# Nanobody variants against a rhodanese domain-containing protein

Target, a rhodanese domain-containing protein from Gnathostomata: MADCLILNVFCVDSEVSYKQLKTMFPSSSIQLFDVRNPDEFEAGHIPGSTNVPLGELQEALRLSSDQFKQRFGVRAPHKEDSSIVVYCQRGRRSATALDIMWALGFSRARHYAGGYSDWVQREEQ

Starting nanobody (VHH), numbered sequentially like the target: QLQLVESGGGLVQAGGSMRLSCAASRNANFYLMGWHRQAPGKQRELVAKIAEDNRLYADSVKGRFTISRDNTKNTVYLQMNSLKVEDTAVYYCAALDDDTLETYWGQGTQVTVSS

Here is the predicted structure of the unmutated complex.
């Protein structure tokens, strides 16, 4: 899993650990997005997450707030939001998602690098 | 196939200036482009990155380095002023492709700052 995914934000706390993610769940303001394919999402996902597949992410983030809510069923993220967390299966796709989001101005977005694989492992304990 | 090609590196005196360029070998659209560097015995670190609305710099280069792109978004530049010996490194260009969502790296260009 130690893929150095490139233009991920250097020298900053762009990652959220499993423990940190669990502490964010008491807050109803967390915006948790699963950037995996819909088939992966339907087979199992982190409770409370919304599926925004990586290939649709740029288009999705450029929608109006109303269009985003109509399409995904949750409020649209705002560029200043610090509550945005993305994840995928093992961290690779979500690192790319962070680069896309930063490029679009969502500079406070973070990712759960362990992804759904780590979530399942930790929740089975 | 698609390659990023760096140019502009070389030897420069401390306090001097140098401009690096990096171009894609064929037309592509990139979400963002950036520069990393790797000094001998050190890990590769981000120096600067640029997207349409955002730029970001490492603390160690703020105020001295400027990143920019041309209008086609296929060429990224790094203007390096007030160079220091600790800026000596191999500088790598990187880019995230808009269409394929793949990341590309250049082969690197040596920058050597002598006192």
């Amino acid at each position: 899993m130690a893929d150095c995914l490139i233009l991920n934000v250097f020298c900053v706390d762009s990652e959220v650990s499993y423990k940190q993610l669990k502490t964010m769940f008491p807050s109803s303001s967390i915006q948790l997005f699963d950037v995996r394919n819909p088939d992966e999402f339907e087979a199992g996902h982190i409770p409370g997450s919304t599926n925004v597949p990586l290939g649709e992410l740029q288009e999705a983030l450029r929608l109006s707030s109303d269009q985003f809510k109509q399409r995904f069923g949750v409020r649209a993220p705002h560029k200043e939001d610090s509550s945005i967390v993305v994840y995928c299966q093992r961290g690779r796709r979500s690192a790319t998602a962070l680069d896309i989001m930063w490029a679009l101005g969502f500079s406070r977005a973070r990712h759960y690098a362990g992804g759904y694989s780590d979530w399942v492992q930790r929740e089975e304990q | 196939q698609l390659q990023l090609v760096e140019s502009g590196g070389g030897l420069v005196q401390a306090g001097g200036s140098m401009r690096l360029s990096c171009a894609a070998s064929r037309n592509a659209n990139f979400y963002l482009m950036g520069w990393h560097r790797q000094a001998p015995g050190k890990q590769r670190e981000l120096v600067a990155k640029i997207a349409e609305d955002n730029r970001l710099y490492a603390d160690s280069v703020k105020g001295r380095f400027t990143i920019s792109r041309d209008n086609t978004k296929n060429t990224v530049y790094l203007q390096m002023n007030s160079l220091k010996v600790e800026d000596t490194a191999v500088y790598y260009c990187a880019a995230l492709d808009d269409d394929t969502l793949e990341t590309y790296w250049g082969q690197g260009t040596q920058v050597t700052v002598s006192s």

All structures and binding effects described here came from computation, and none was measured.

## CDR1 and CDR2 around target Trp102

The first variant carried Asn54Tyr in CDR2. The binder's Asn54 lay against target Trp102 and formed a hydrogen bond to its backbone. Predicted affinity decreased sharply, and the starting design remained the template, the best design so far. The variant could not be placed reliably on the target, so its contacts were unknown. One possibility was that the large, rigid ring did not fit beside Trp102.

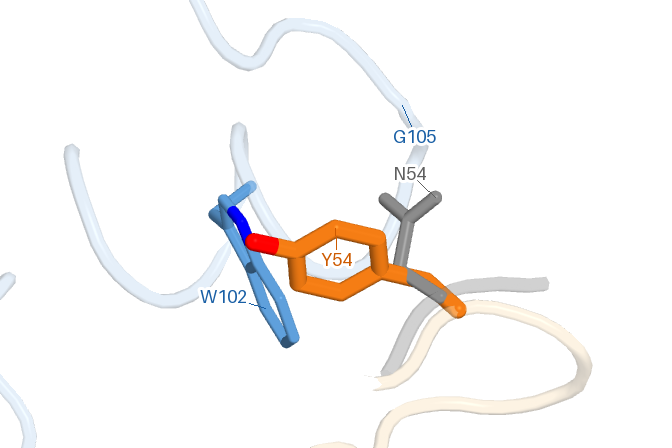
Asn54Tyr laid onto the earlier design's pose, with the old side chain in gray, the new one in orange, and target Trp102 and Gly105 in blue. Here and below, any dashes link polar atoms that lie close in one sampled model; only those that persist from model to model count as bonds in the text.

Leu32Thr replaced a CDR1 leucine that rested against target Asp99. The modelled interaction became much weaker, and the substitution was dropped. No dependable binding geometry emerged. Threonine is shorter and more polar than leucine and branches next to the backbone, so it may have covered this part of the target helix poorly.

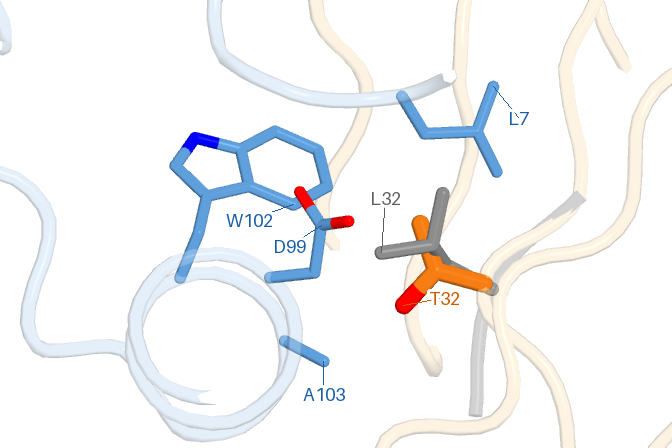
Leu32Thr laid onto the earlier design's pose, with target Leu7, Asp99, Trp102 and Ala103.

Ala51Val added two methyl groups to a CDR2 alanine in contact with target Trp102 and Ala103. By the model, this variant was far less likely to bind, and the template kept its alanine. The position of the binder was again uncertain. A plausible reading was that residue 51 sat too close to the target helix to accommodate a branched side chain.

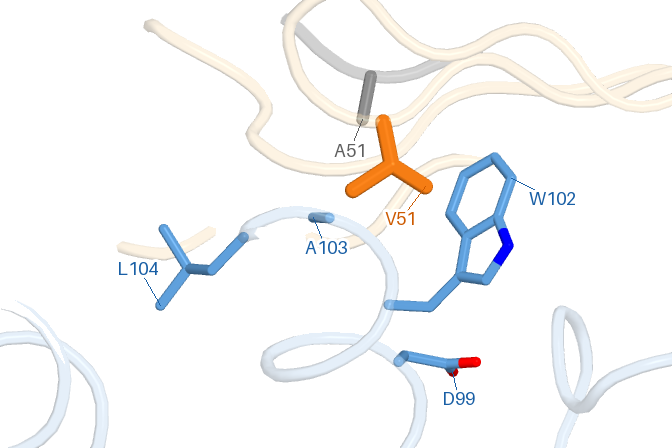
Ala51Val superimposed on the earlier design's pose, with target Asp99, Trp102, Ala103 and Leu104.

## CDR3 and CDR1 near target Gln58

In CDR3, Asp98Ser replaced an aspartate that only grazed target Gln58. Computed binding went up, and this variant became the template. Ser98 made no persistent contact with the target, although the binder's Leu32 now reached target Trp102. The contacts at position 98 did not explain the gain. Removing a charge that had no partner on the target may have lowered the cost of shedding water, or let the loop settle differently.

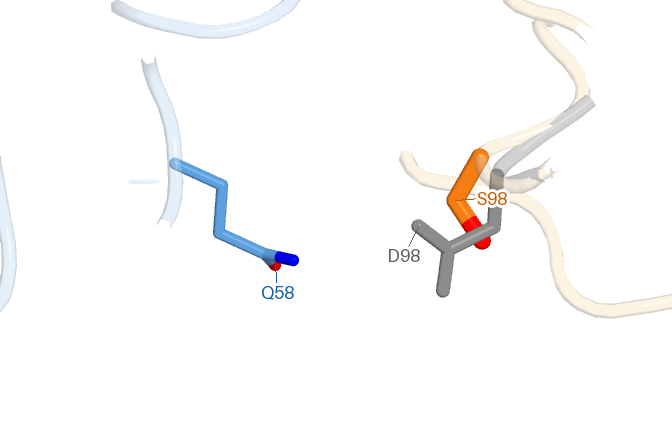
Asp98Ser beside target Gln58.

Tyr31Gly removed a CDR1 side chain that formed a hydrogen bond to target Gln58 and lay across both Gln58 and Ile100. The substitution was predicted to weaken binding and was not kept. Gly31 made only a faint contact with target Ala103, and the binder's Leu96 came away from target Thr96. The likely cost was leaving the nonpolar surface around Ile100 uncovered, perhaps along with a looser loop.

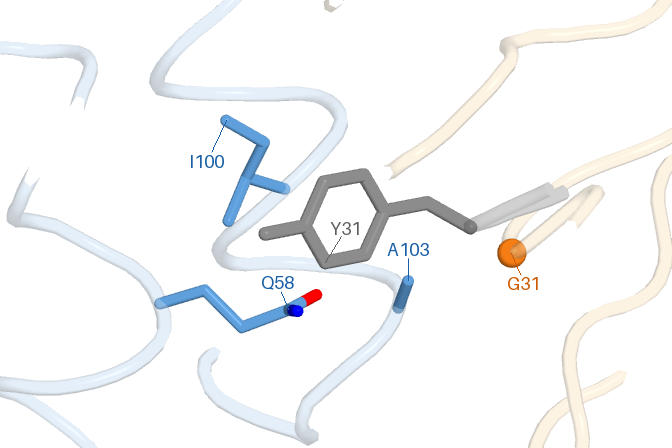
Tyr31Gly with target Gln58, Ile100 and Ala103.

Tyr31Leu put an aliphatic side chain in place of the same tyrosine, which touched target Gln58 and Ile100. The modelled interaction got stronger, and Leu31 joined Ser98 in the template. Leucine gave up the hydrogen bond but stayed against both residues and also reached target Ala103. In CDR3, Ser98 gained a backbone hydrogen bond to target Gln58, and Leu101 met target Ile100.

The contact between binder Leu96 and target Thr96 disappeared here too, so its loss alone was unlikely to explain the glycine result. A well-fitting nonpolar shape seemed to matter more at position 31 than the tyrosine's hydrogen bond.

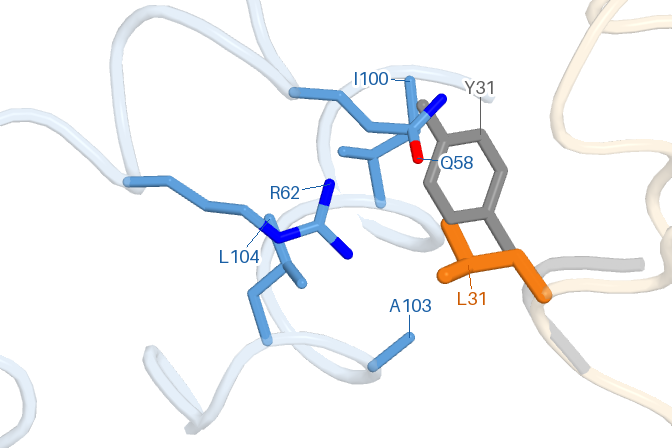
Tyr31Leu with target Gln58, Arg62, Ile100, Ala103 and Leu104.

## CDR2 and CDR1 along the Trp102 helix

Asn54Leu exchanged the CDR2 asparagine, which leaned on target Trp102 and bonded to its backbone, for a nonpolar residue of similar size. Predicted affinity was essentially unchanged, and the template kept Asn54. The new leucine still lay against Trp102, but without the hydrogen bond. Either that bond contributed little, or nonpolar contact made up for it.

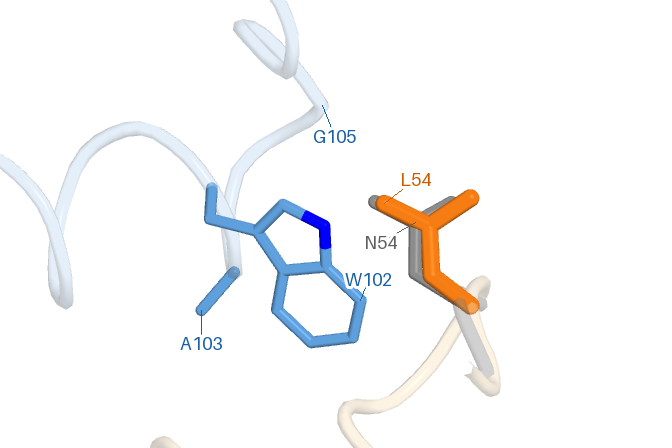
Asn54Leu with target Trp102, Ala103 and Gly105.

Ile50Leu moved the branch point of a CDR2 side chain in marginal contact with target Trp102. Computed binding held about level, so Ile50 stayed. Leucine made equally little contact with the tryptophan, which suggested that the target could hardly distinguish the two isomers at this position.

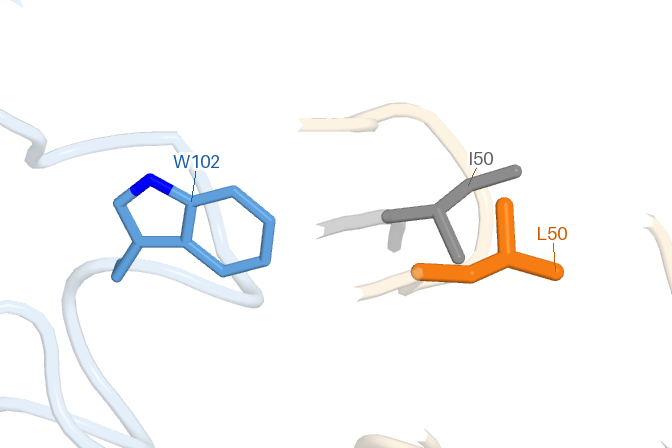
Ile50Leu near target Trp102.

Leu31Phe changed the CDR1 leucine seated on target Gln58, Ile100 and Ala103. The model made this variant less likely to bind, and Leu31 was retained. Phenylalanine touched the same residues, but the binder shifted, losing both the contact of its Leu56 with target Trp102 and the backbone hydrogen bond from Ser98 to target Gln58. Since tyrosine had also ranked below leucine, an aromatic ring was probably too bulky or too flat to let the neighboring loops sit as well.

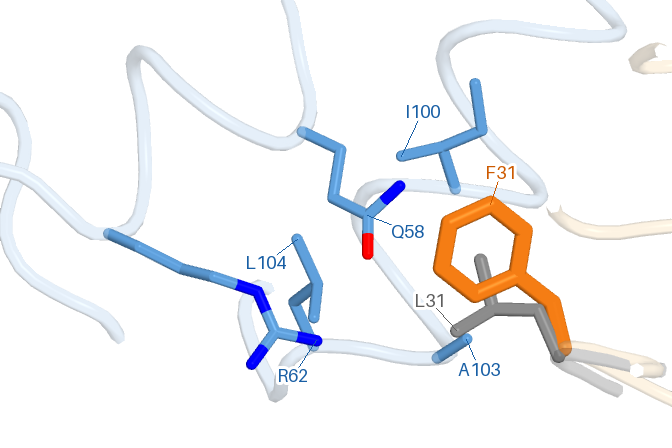
Leu31Phe with target Gln58, Arg62, Ile100, Ala103 and Leu104.

Arg55Lys swapped one positive side chain for another at a CDR2 position that only brushed target Trp102. The modelled interaction was about as strong as before, and the template was left alone. Lysine remained just as peripheral. With the charge preserved and so little contact involved, there was probably not much to gain or lose.

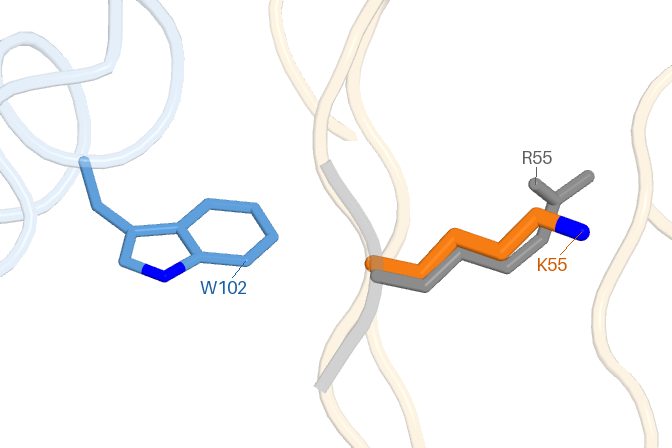
Arg55Lys near target Trp102.

Leu32Lys introduced a positive charge into CDR1, where the template's leucine touched target Phe10, Asp99 and Trp102. Computed binding went down steeply, and the variant was set aside. Lys32 formed a salt bridge with Asp99 and stayed against Trp102, but it lost Phe10. The binder also moved, and its Asn54 picked up a hydrogen bond to target Ser107. The new polar contacts apparently did not repay the cost of placing a charge in a partly buried site lined by aromatic rings.

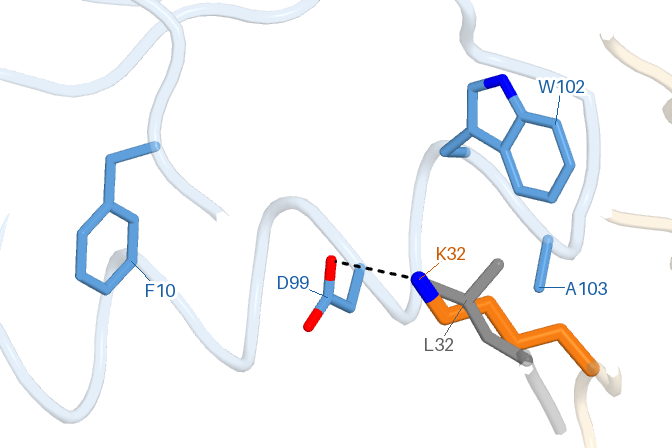
Leu32Lys with target Phe10, Asp99, Trp102 and Ala103.

Asn54Gly removed the CDR2 side chain that met target Trp102 and formed a hydrogen bond to its backbone. No appreciable change in binding was predicted, and Asn54 again stayed. Glycine kept only a trace of contact with Trp102. Because both glycine and leucine were tolerated, the earlier tyrosine result looked more like a problem of bulk than of a missing hydrogen bond, although tyrosine had been tried on a different template.

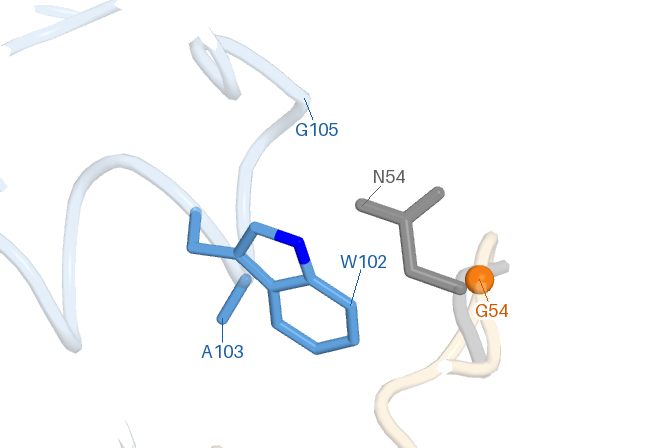
Asn54Gly with target Trp102, Ala103 and Gly105.

## Between the target's N-terminal segment and Trp102

Leu56Tyr placed an aromatic ring where a CDR2 leucine flanked target Trp102. By the model, the variant was about as likely to bind as the template, and it was not carried forward. Tyr56 preserved the tryptophan contact and extended to target Val12. The position seemed to have room for a larger residue, but the added contact brought no evident benefit.

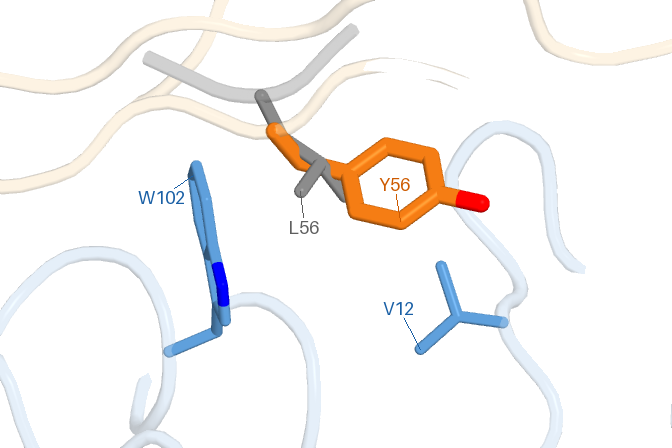
Leu56Tyr with target Val12 and Trp102.

Gly34Leu added a side chain at the end of CDR1, where glycine had made a glancing contact with target Phe10. Predicted affinity stayed about the same, and the template kept Gly34. The binder repositioned, bringing both Leu34 and its own Thr103 against target Leu7. Whatever these contacts added may have been offset by the movement needed to fit the leucine.

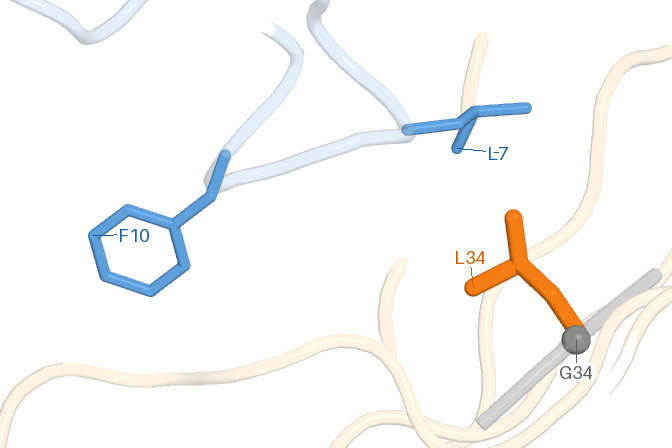
Gly34Leu with target Leu7 and Phe10.

Leu32Phe enlarged the CDR1 residue lying among target Phe10, Asp99 and Trp102. The modelled interaction got weaker, so Leu32 remained. Phe32 kept Asp99 and Trp102 but traded Phe10 for target Leu7 as the binder changed position. Binder Lys49 gained a hydrogen bond to the Leu7 backbone and a contact with target Val9, and binder Thr103 also met Leu7. The ring probably pushed the binder into a less favorable fit despite these additions. Taken with threonine and lysine, this pointed to a site suited to leucine in both size and nonpolar character.

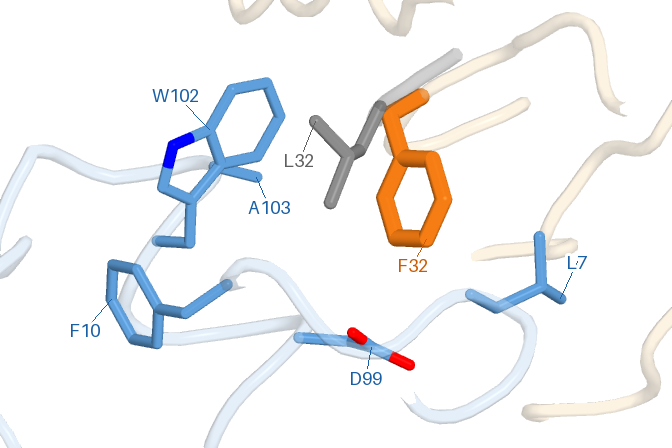
Leu32Phe with target Leu7, Phe10, Asp99, Trp102 and Ala103.

## CDR2 opposite target Ala103

Ala51Gly took the methyl group off the CDR2 alanine, which in this template rested on target Ala103. Predicted affinity increased, and the variant became the template. Gly51 itself only skimmed target Trp102 and Ala103, and the new contacts came from its neighbor. Binder Glu52 formed a salt bridge with target Arg62, made a backbone-to-backbone hydrogen bond with Ala103 and settled against target Leu104.

Glycine probably let the loop approach the helix more closely, through its small size or its greater backbone freedom. That reading also fitted the large predicted loss with valine at this position.

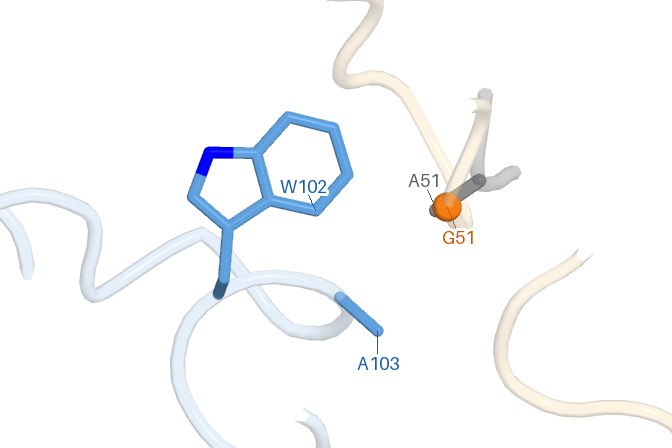
Ala51Gly with target Trp102 and Ala103.

## The whole interface

The best design overall was Tyr31Leu + Ala51Gly + Asp98Ser. It was predicted to bind far more strongly than the starting nanobody, and its interface was modelled with confidence.

Final sequence: QLQLVESGGGLVQAGGSMRLSCAASRNANFLLMGWHRQAPGKQRELVAKIGEDNRLYADSVKGRFTISRDNTKNTVYLQMNSLKVEDTAVYYCAALDSDTLETYWGQGTQVTVSS

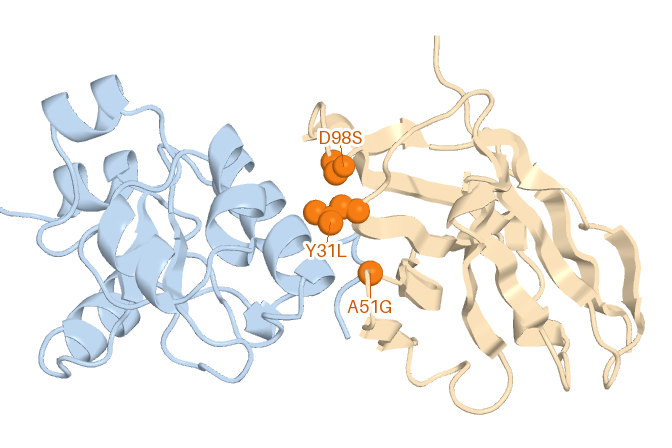
The whole final complex, with the target in pale blue, the binder in pale orange and the side chains that differ from the start as orange spheres.

In this complex, the binder gathered around the target helix bearing Asp99, Ile100, Trp102, Ala103 and Leu104. Binder Leu32, Lys49, Asn54 and Leu56 surrounded Trp102, while binder Leu101 lay on target Leu54 and Ile100. The framework residues His36, Arg44 and Trp105 met target Leu5, although no substitution tested their contribution.

The predictions favored medium-sized aliphatic side chains in CDR1, with Leu31 covering target Gln58, Ile100, Ala103 and Leu104, and Leu32 covering Asp99, Trp102 and Ala103. In CDR2 they favored glycine at position 51, with Glu52 free to reach target Arg62 and the Ala103 backbone. In CDR3 they preferred a neutral serine to aspartate at position 98, near target Gln58. The substitutions tried at binder positions 34, 50, 55 and 56 made little difference, as did leucine or glycine at 54.

The predictions disfavored glycine or an aromatic ring at binder position 31, valine at 51 and tyrosine at 54. At position 32 they disfavored short polar, charged and aromatic replacements alike, even a lysine that paired with target Asp99. Overall, they favored a snug nonpolar fit and room for CDR2 to approach the helix over extra contacts gained by displacing the binder.